Q: What is the target?

A: It is a MATH domain-containing protein from Trichoplax, and the sequence used may be just one domain of it.

Q: Here is the target: MKIDIERLQEELVETKSNLALVNRLSLANGDFIWEVRNFNACLSDARCNLRDSMYSEAFSTGNPGYKLCVRVNLDGVDDRSRNYLSVYVHLMQGEYDNAMKWPFNRRIKISVLDRNPVRGERRNITDILSPQPNITALQRPKEWKSPQGYGFAKFVSISRLSSRYYLAGDILAIRIRVLS

And here is the starting design, a 69-residue minibinder: MTAEEIRAEFRRVIENHKKRPSEAQLGLIIIIFNLAEEKLELYVEEGKITKEEFKELREEMLRLLEEIQ

Folding the sequences together gives this model.
Amino acid sequence: MKIDIERLQEELVETKSNLALVNRLSLANGDFIWEVRNFNACLSDARCNLRDSMYSEAFSTGNPGYKLCVRVNLDGVDDRSRNYLSVYVHLMQGEYDNAMKWPFNRRIKISVLDRNPVRGERRNITDILSPQPNITALQRPKEWKSPQGYGFAKFVSISRLSSRYYLAGDILAIRIRVLS
Amino acid sequence: MTAEEIRAEFRRVIENHKKRPSEAQLGLIIIIFNLAEEKLELYVEEGKITKEEFKELREEMLRLLEEIQ
């Protein structure tokens, strides 16, 4: 019992250190990774409507830059997207908004990372979200976080996520890269 | 972070995993590798390191990653 507790505490410290490194590698340049931990429990909650939407922490595209966060729905956003991972980006009110161009007009690369230990066999699931004119979700946010997101209702099926190493360690890793 | 700081941090992550192996950590370490690789590619485009330096750094990080798989 005591040895198991000490081992778990040491593992937690190392996990926090590794997450801090992920943040340092991704922040301030519009390149962000969100780890959705305890995936199977979160999926179960989504299917029962206990946790319909999950939001990441905020990140910036630069300094100066836009402020963004990511939303996922693990069992879609409507009947037509059931059994799909939905991925959306939400604009947030940011410190530099007066100096930024509006509406938001940058492409966004969204990836689900394949964490295959064999380097040459990794196959990320990737798509590019292109801005469209006159989309409310891309306007300068009037609230702390825009209530409307822009993204894919059917980014990838949940059944496809069960293949390869997308859910290794019960973690779904989503990378957002805001392009110029 | 400089390219050398990225290299040093990745080495530390690998050595800590060797001390306390954890299957749950492996996924996170691979994410760290992918981010480090991408940032070093940007450094080549920005002229902070050469393409040859990038190849050497990537090969070192790959060897380290393979040691724990």

What site does it occupy?

A: The binder's first two helices lie against a target helix that carries L21, V22 and L25, beside strands and an arginine-rich loop. All structures and outcomes here are computed, not measured. Each design is compared with the incumbent, the best one so far.

Q: What does R12L do, in the binder's first helix?

A: The modelled interface is essentially unchanged, so the starting design remains the incumbent. Arginine hydrogen-bonds to target S17 but sits near the positive charge of target R24, while leucine makes no lasting contact. Losing a bond and relieving a repulsion may cancel out.

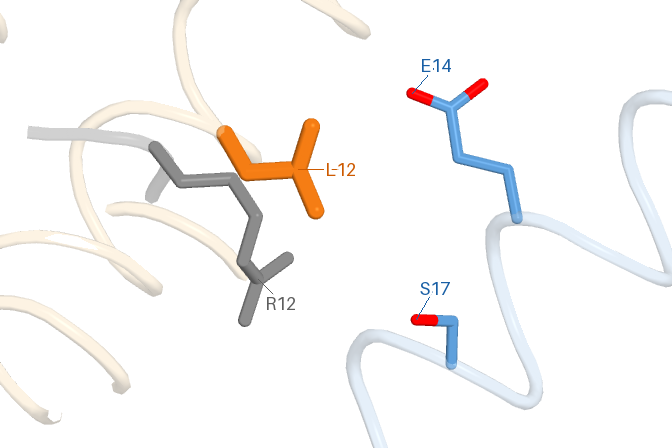
R12L near target E14 and S17, with the old side chain gray, the new one orange and target residues blue. These views use one predicted model apiece and draw its polar contacts as dashes; the text goes by what most predictions agree on, which may be fewer bonds.

Q: And L35M, in the second helix?

A: The modelled interface holds level, and leucine stays. Methionine keeps leucine's contacts with target V22 and L25 and extends to S26 and I33. Either hydrophobic side chain seems to serve here.

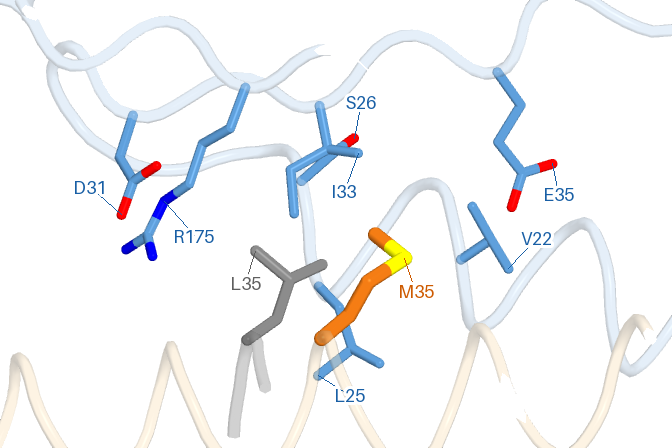
L35M among target V22, L25, S26 and I33.

Q: What about I32L/L65F, in the second and third helices?

A: Together they leave the modelled interface about where it was, and neither is kept. L32 retains target L21 and V22 but gives up N18, while F65 reaches target P117, which leucine did not. Their separate effects cannot be told apart.

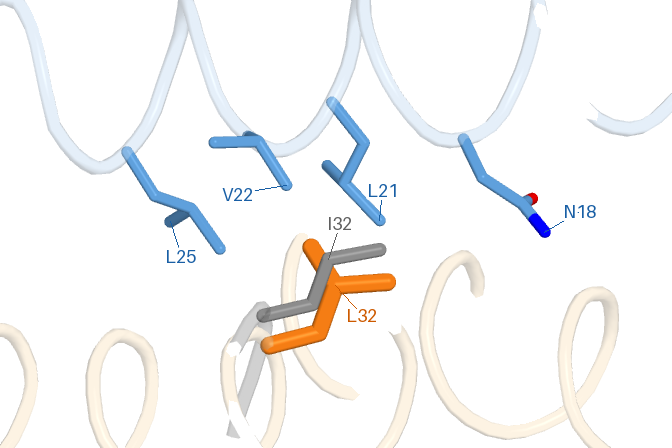
I32L beside target N18, L21, V22 and L25.

Q: How does L65M fare?

A: Again the modelled interface hardly moves, and the incumbent stands. Leucine has no regular target partner and methionine only grazes target R122, suggesting that this position is peripheral.

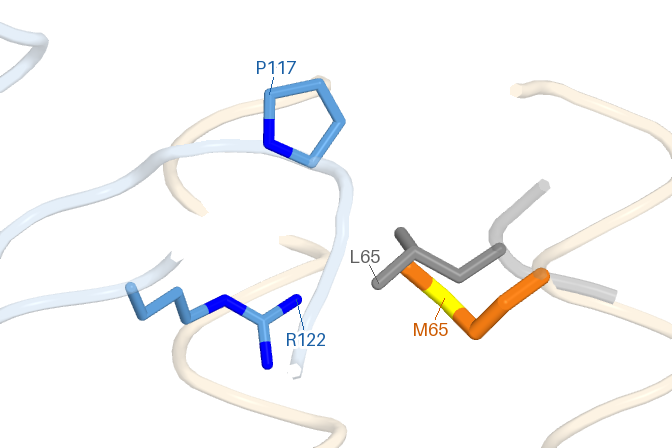
L65M near target P117 and R122.

Q: What happens with R20N/A24H, around the loop between the first two helices?

A: The modelled interface improves, and this design becomes the incumbent. R20 rested against target E10, whereas N20 lightly brushes R7, E10 and E11. Histidine, like alanine before it, only skims target E11. These contacts do not explain the gain, and neither replacement can be credited alone.

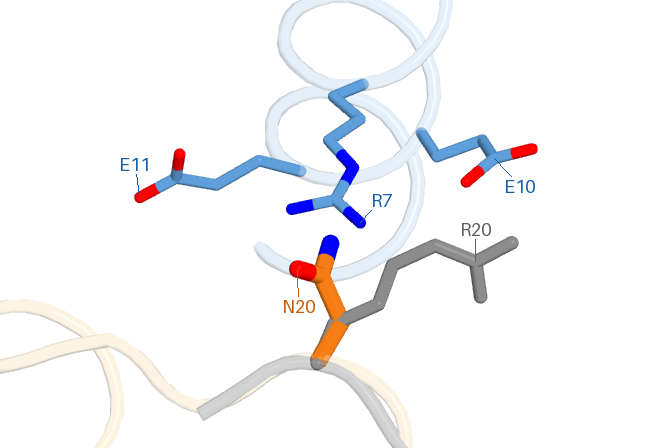
R20N near target R7, E10 and E11, with the old binder laid onto the new pose.

Q: What about K39I, further along the second helix?

A: The modelled interface deteriorates, so lysine stays. K39 lies against target L25, but with isoleucine the binder can no longer be placed reliably. A long, flexible side chain with a polar tip may suit this spot better than a branched hydrophobic one.

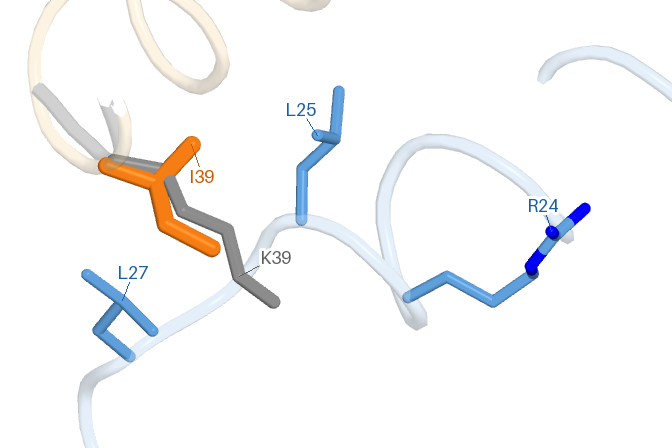
K39I near target R24, L25 and L27, with the variant laid onto the earlier pose.

Q: And L28Q, in the same helix?

A: This improves the modelled interface and joins the incumbent. Leucine leaned on target N18 and L19. Glutamine fits against target T15, N18 and E35, hydrogen-bonding to the T15 backbone and to N18 and E35. Its amide probably satisfies polar groups that leucine could only cover. Meanwhile, binder Q25 gives up its own bonds to target T15 and N18.

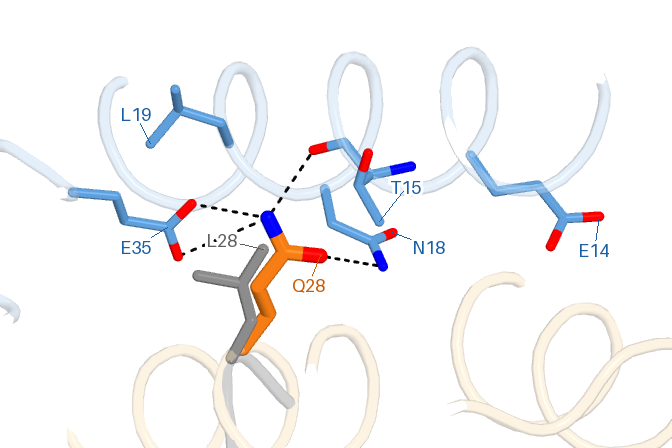
L28Q among target T15, N18, L19 and E35, with the old binder laid onto the new pose.

Q: What does I31V do, one turn further on?

A: It makes the modelled interface deteriorate, and isoleucine is retained. Both side chains touch target V22, L113 and R115. Valine is one carbon smaller, so it probably fills the same space less snugly.

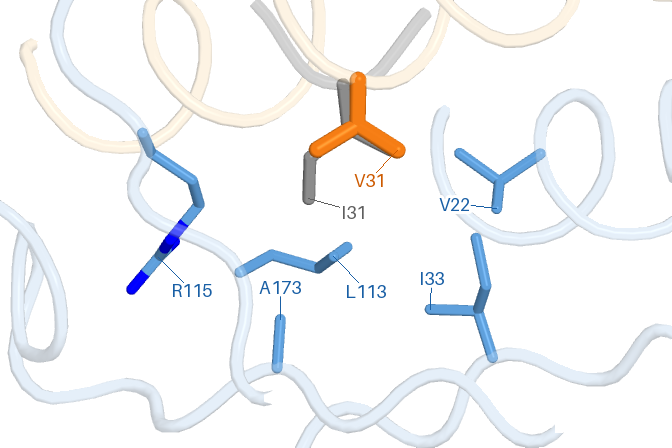
I31V among target V22, I33, L113 and R115.

Q: And next door, I32F?

A: The modelled interface improves, making this the new incumbent. Phenylalanine drops isoleucine's contact with target N18 and keeps L21, V22 and L25. Its broad ring plausibly covers that hydrophobic patch more fully, which leucine, in the earlier paired design, may have been too small to do.

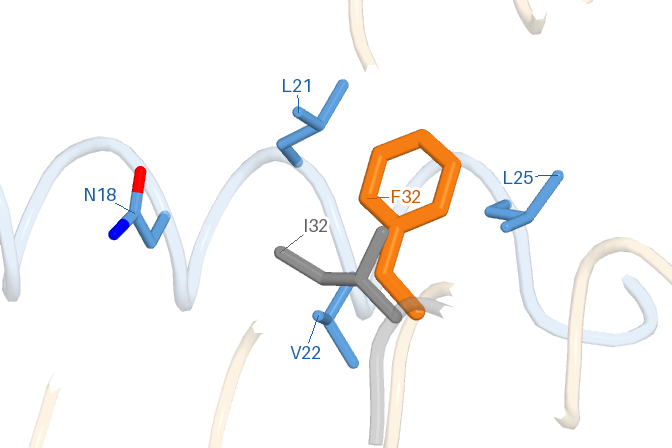
I32F beside target N18, L21, V22 and L25.

Q: What comes of G27L, early in the second helix?

A: The modelled interface deteriorates sharply, and glycine stays. G27 just brushes target R115, and with leucine no dependable binding arrangement emerges. The helix may pass too close to the target here to admit a sizeable side chain.

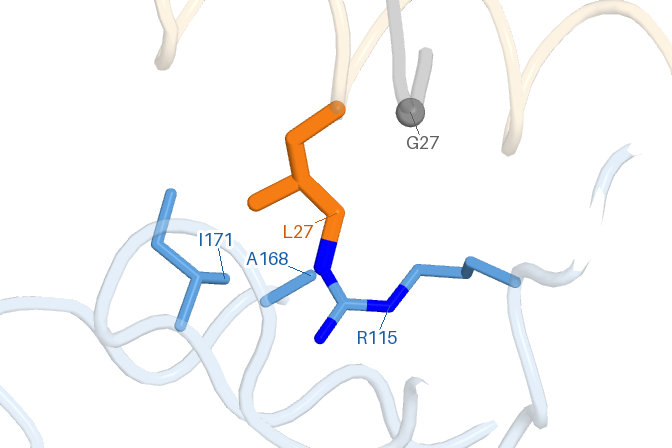
G27L near target R115, A168 and I171.

Q: What about G27E at the same position?

A: Here too the modelled interface deteriorates severely, so the incumbent is unchanged. Glutamate might in principle pair with target R115, yet the binder's placement becomes uncertain. Since a hydrophobic and an acidic side chain fare alike, lack of room is the likelier cause.

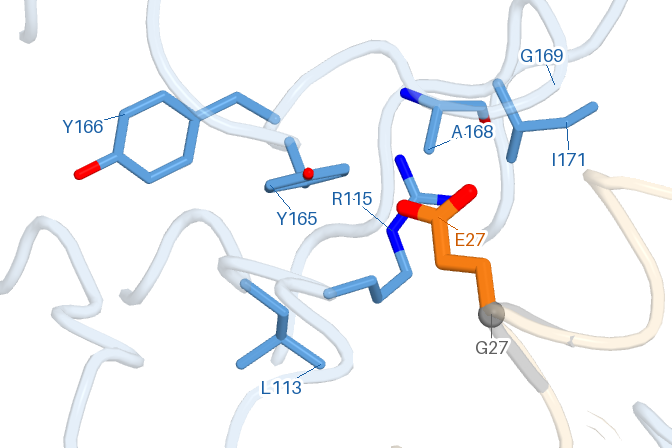
G27E near target L113, R115, A168 and I171, with the variant laid onto the earlier pose.

Q: How does N34D, midway along that helix, turn out?

A: With it the modelled interface improves, and it is carried forward. In the incumbent, asparagine hydrogen-bonds to target R122. Aspartate turns that into a salt bridge, probably gaining from charge attraction with almost no change in shape.

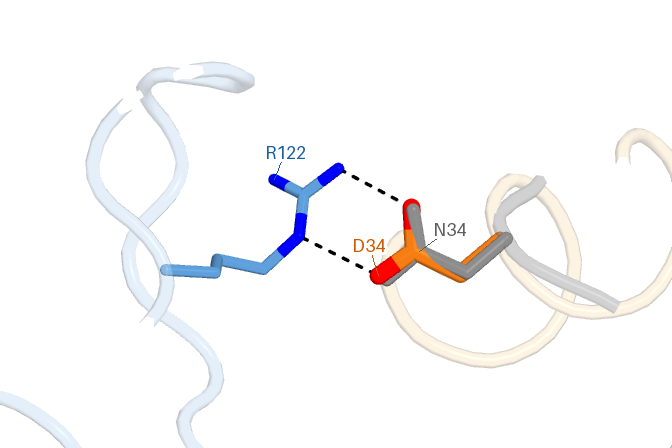
N34D beside target R122.

Q: And K19H, at the end of the first helix?

A: There is no real change in the modelled interface, so lysine stays. It only grazes target R7, and histidine has no persistent partner. Nearby, binder R12 and N16 lose their links to target E14 while binder Q25 gains one, apparently an even exchange.

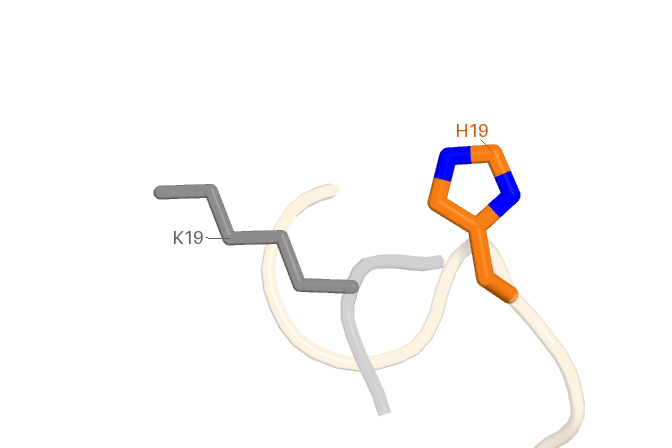
K19H, with the old binder laid onto the new pose and no target residue close enough to draw.

Q: What does E38F do, back in the second helix?

A: The modelled interface deteriorates greatly, and the replacement is discarded. Glutamate rests against target L27 and forms a salt bridge with target R175. With phenylalanine, the prediction settles on no trustworthy complex. The lost charge pair, the ring's bulk or both could be responsible.

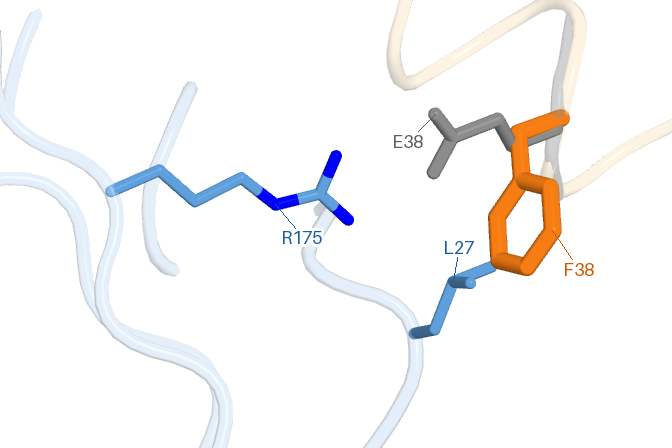
E38F near target L27 and R175, with the variant laid onto the earlier pose.

Q: What about L62V, in the third helix?

A: The modelled interface stays much the same, and leucine remains. Both side chains make only glancing contact with target R119, so shortening this one probably costs little.

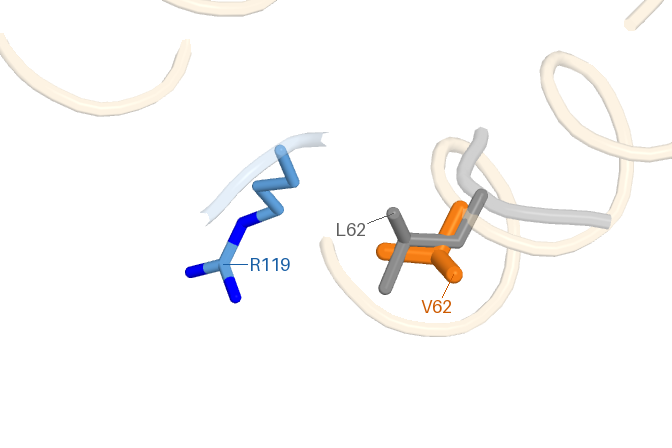
L62V near target R119.

Q: And Q28S/E38Q, both in the second helix?

A: A large deterioration of the modelled interface follows, and neither is kept. The binder's position becomes unreliable. Serine is probably too short to reproduce glutamine's bonds to target T15, N18 and E35, and neutral Q38 cannot form the salt bridge with target R175. Either loss could account for the result.

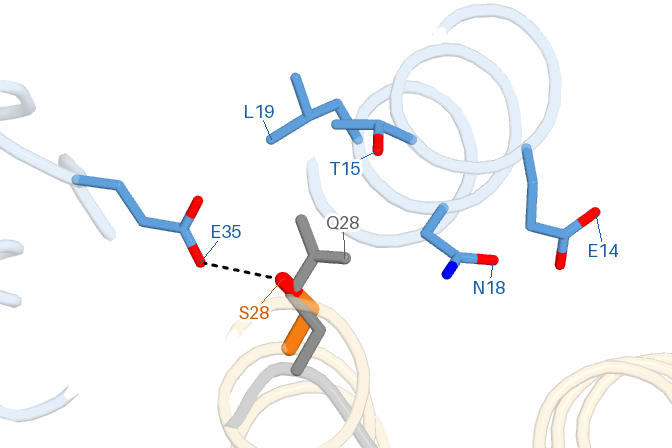
Q28S among target T15, N18 and E35.

Q: What happens with I30R, in the same helix?

A: The modelled interface deteriorates, so isoleucine stays. I30 nestles against target R115, P117 and R122. Arginine keeps touching P117 and R122 and hydrogen-bonds to the R115 backbone, but brings its positive charge close to R122. Repulsion may outweigh the added bond, and binder E23 also loses its bond to the backbone of target G169.

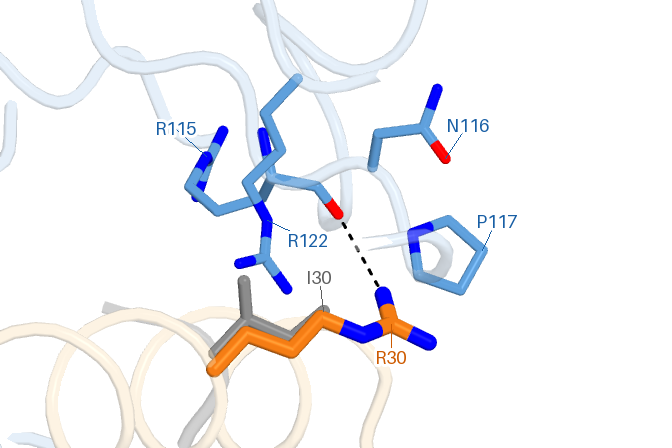
I30R beside target R115, P117 and R122.

Q: Which design is best overall?

A: The one carrying R20N/A24H/L28Q/I32F/N34D. Its modelled interface is greatly improved over the start and is predicted with confidence, though whether it really binds is unknown. In this complex, binder N20 hydrogen-bonds to target R7 and binder H24 to target E35, contacts not evident when that pair was introduced.

Its sequence is: MTAEEIRAEFRRVIENHKKNPSEHQLGQIIIFFDLAEEKLELYVEEGKITKEEFKELREEMLRLLEEIQ

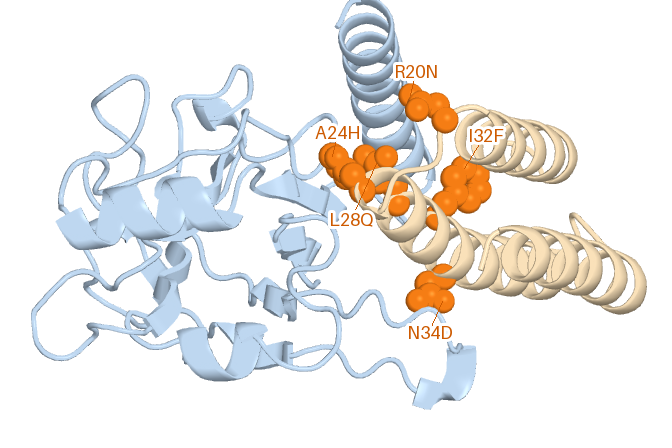
The whole final complex, with the target pale blue, the binder pale orange and side chains that differ from the start as orange spheres.

Q: What does this target want from a binder?

A: The predictions favor an interface carried mainly by the binder's second helix. At its hydrophobic center they prefer phenylalanine at 32 over target L21, V22 and L25, isoleucine at 31 against target V22 and L113, and leucine or methionine at 35.

Around that center they favor matched polar partners: glutamine at 28 for target T15, N18 and E35, aspartate at 34 for target R122, and glutamate at 38 for target R175. Glycine at 27, isoleucine at 30 and lysine at 39 are worth keeping, and N20 and H24 are supported as a pair. Binder positions 12, 19, 62 and 65 tolerate the replacements tried.

The predictions argue against adding bulk at 27, shrinking 31, putting positive charge at 30 beside the target's arginines, or using an aromatic ring at 38 or isoleucine at 39.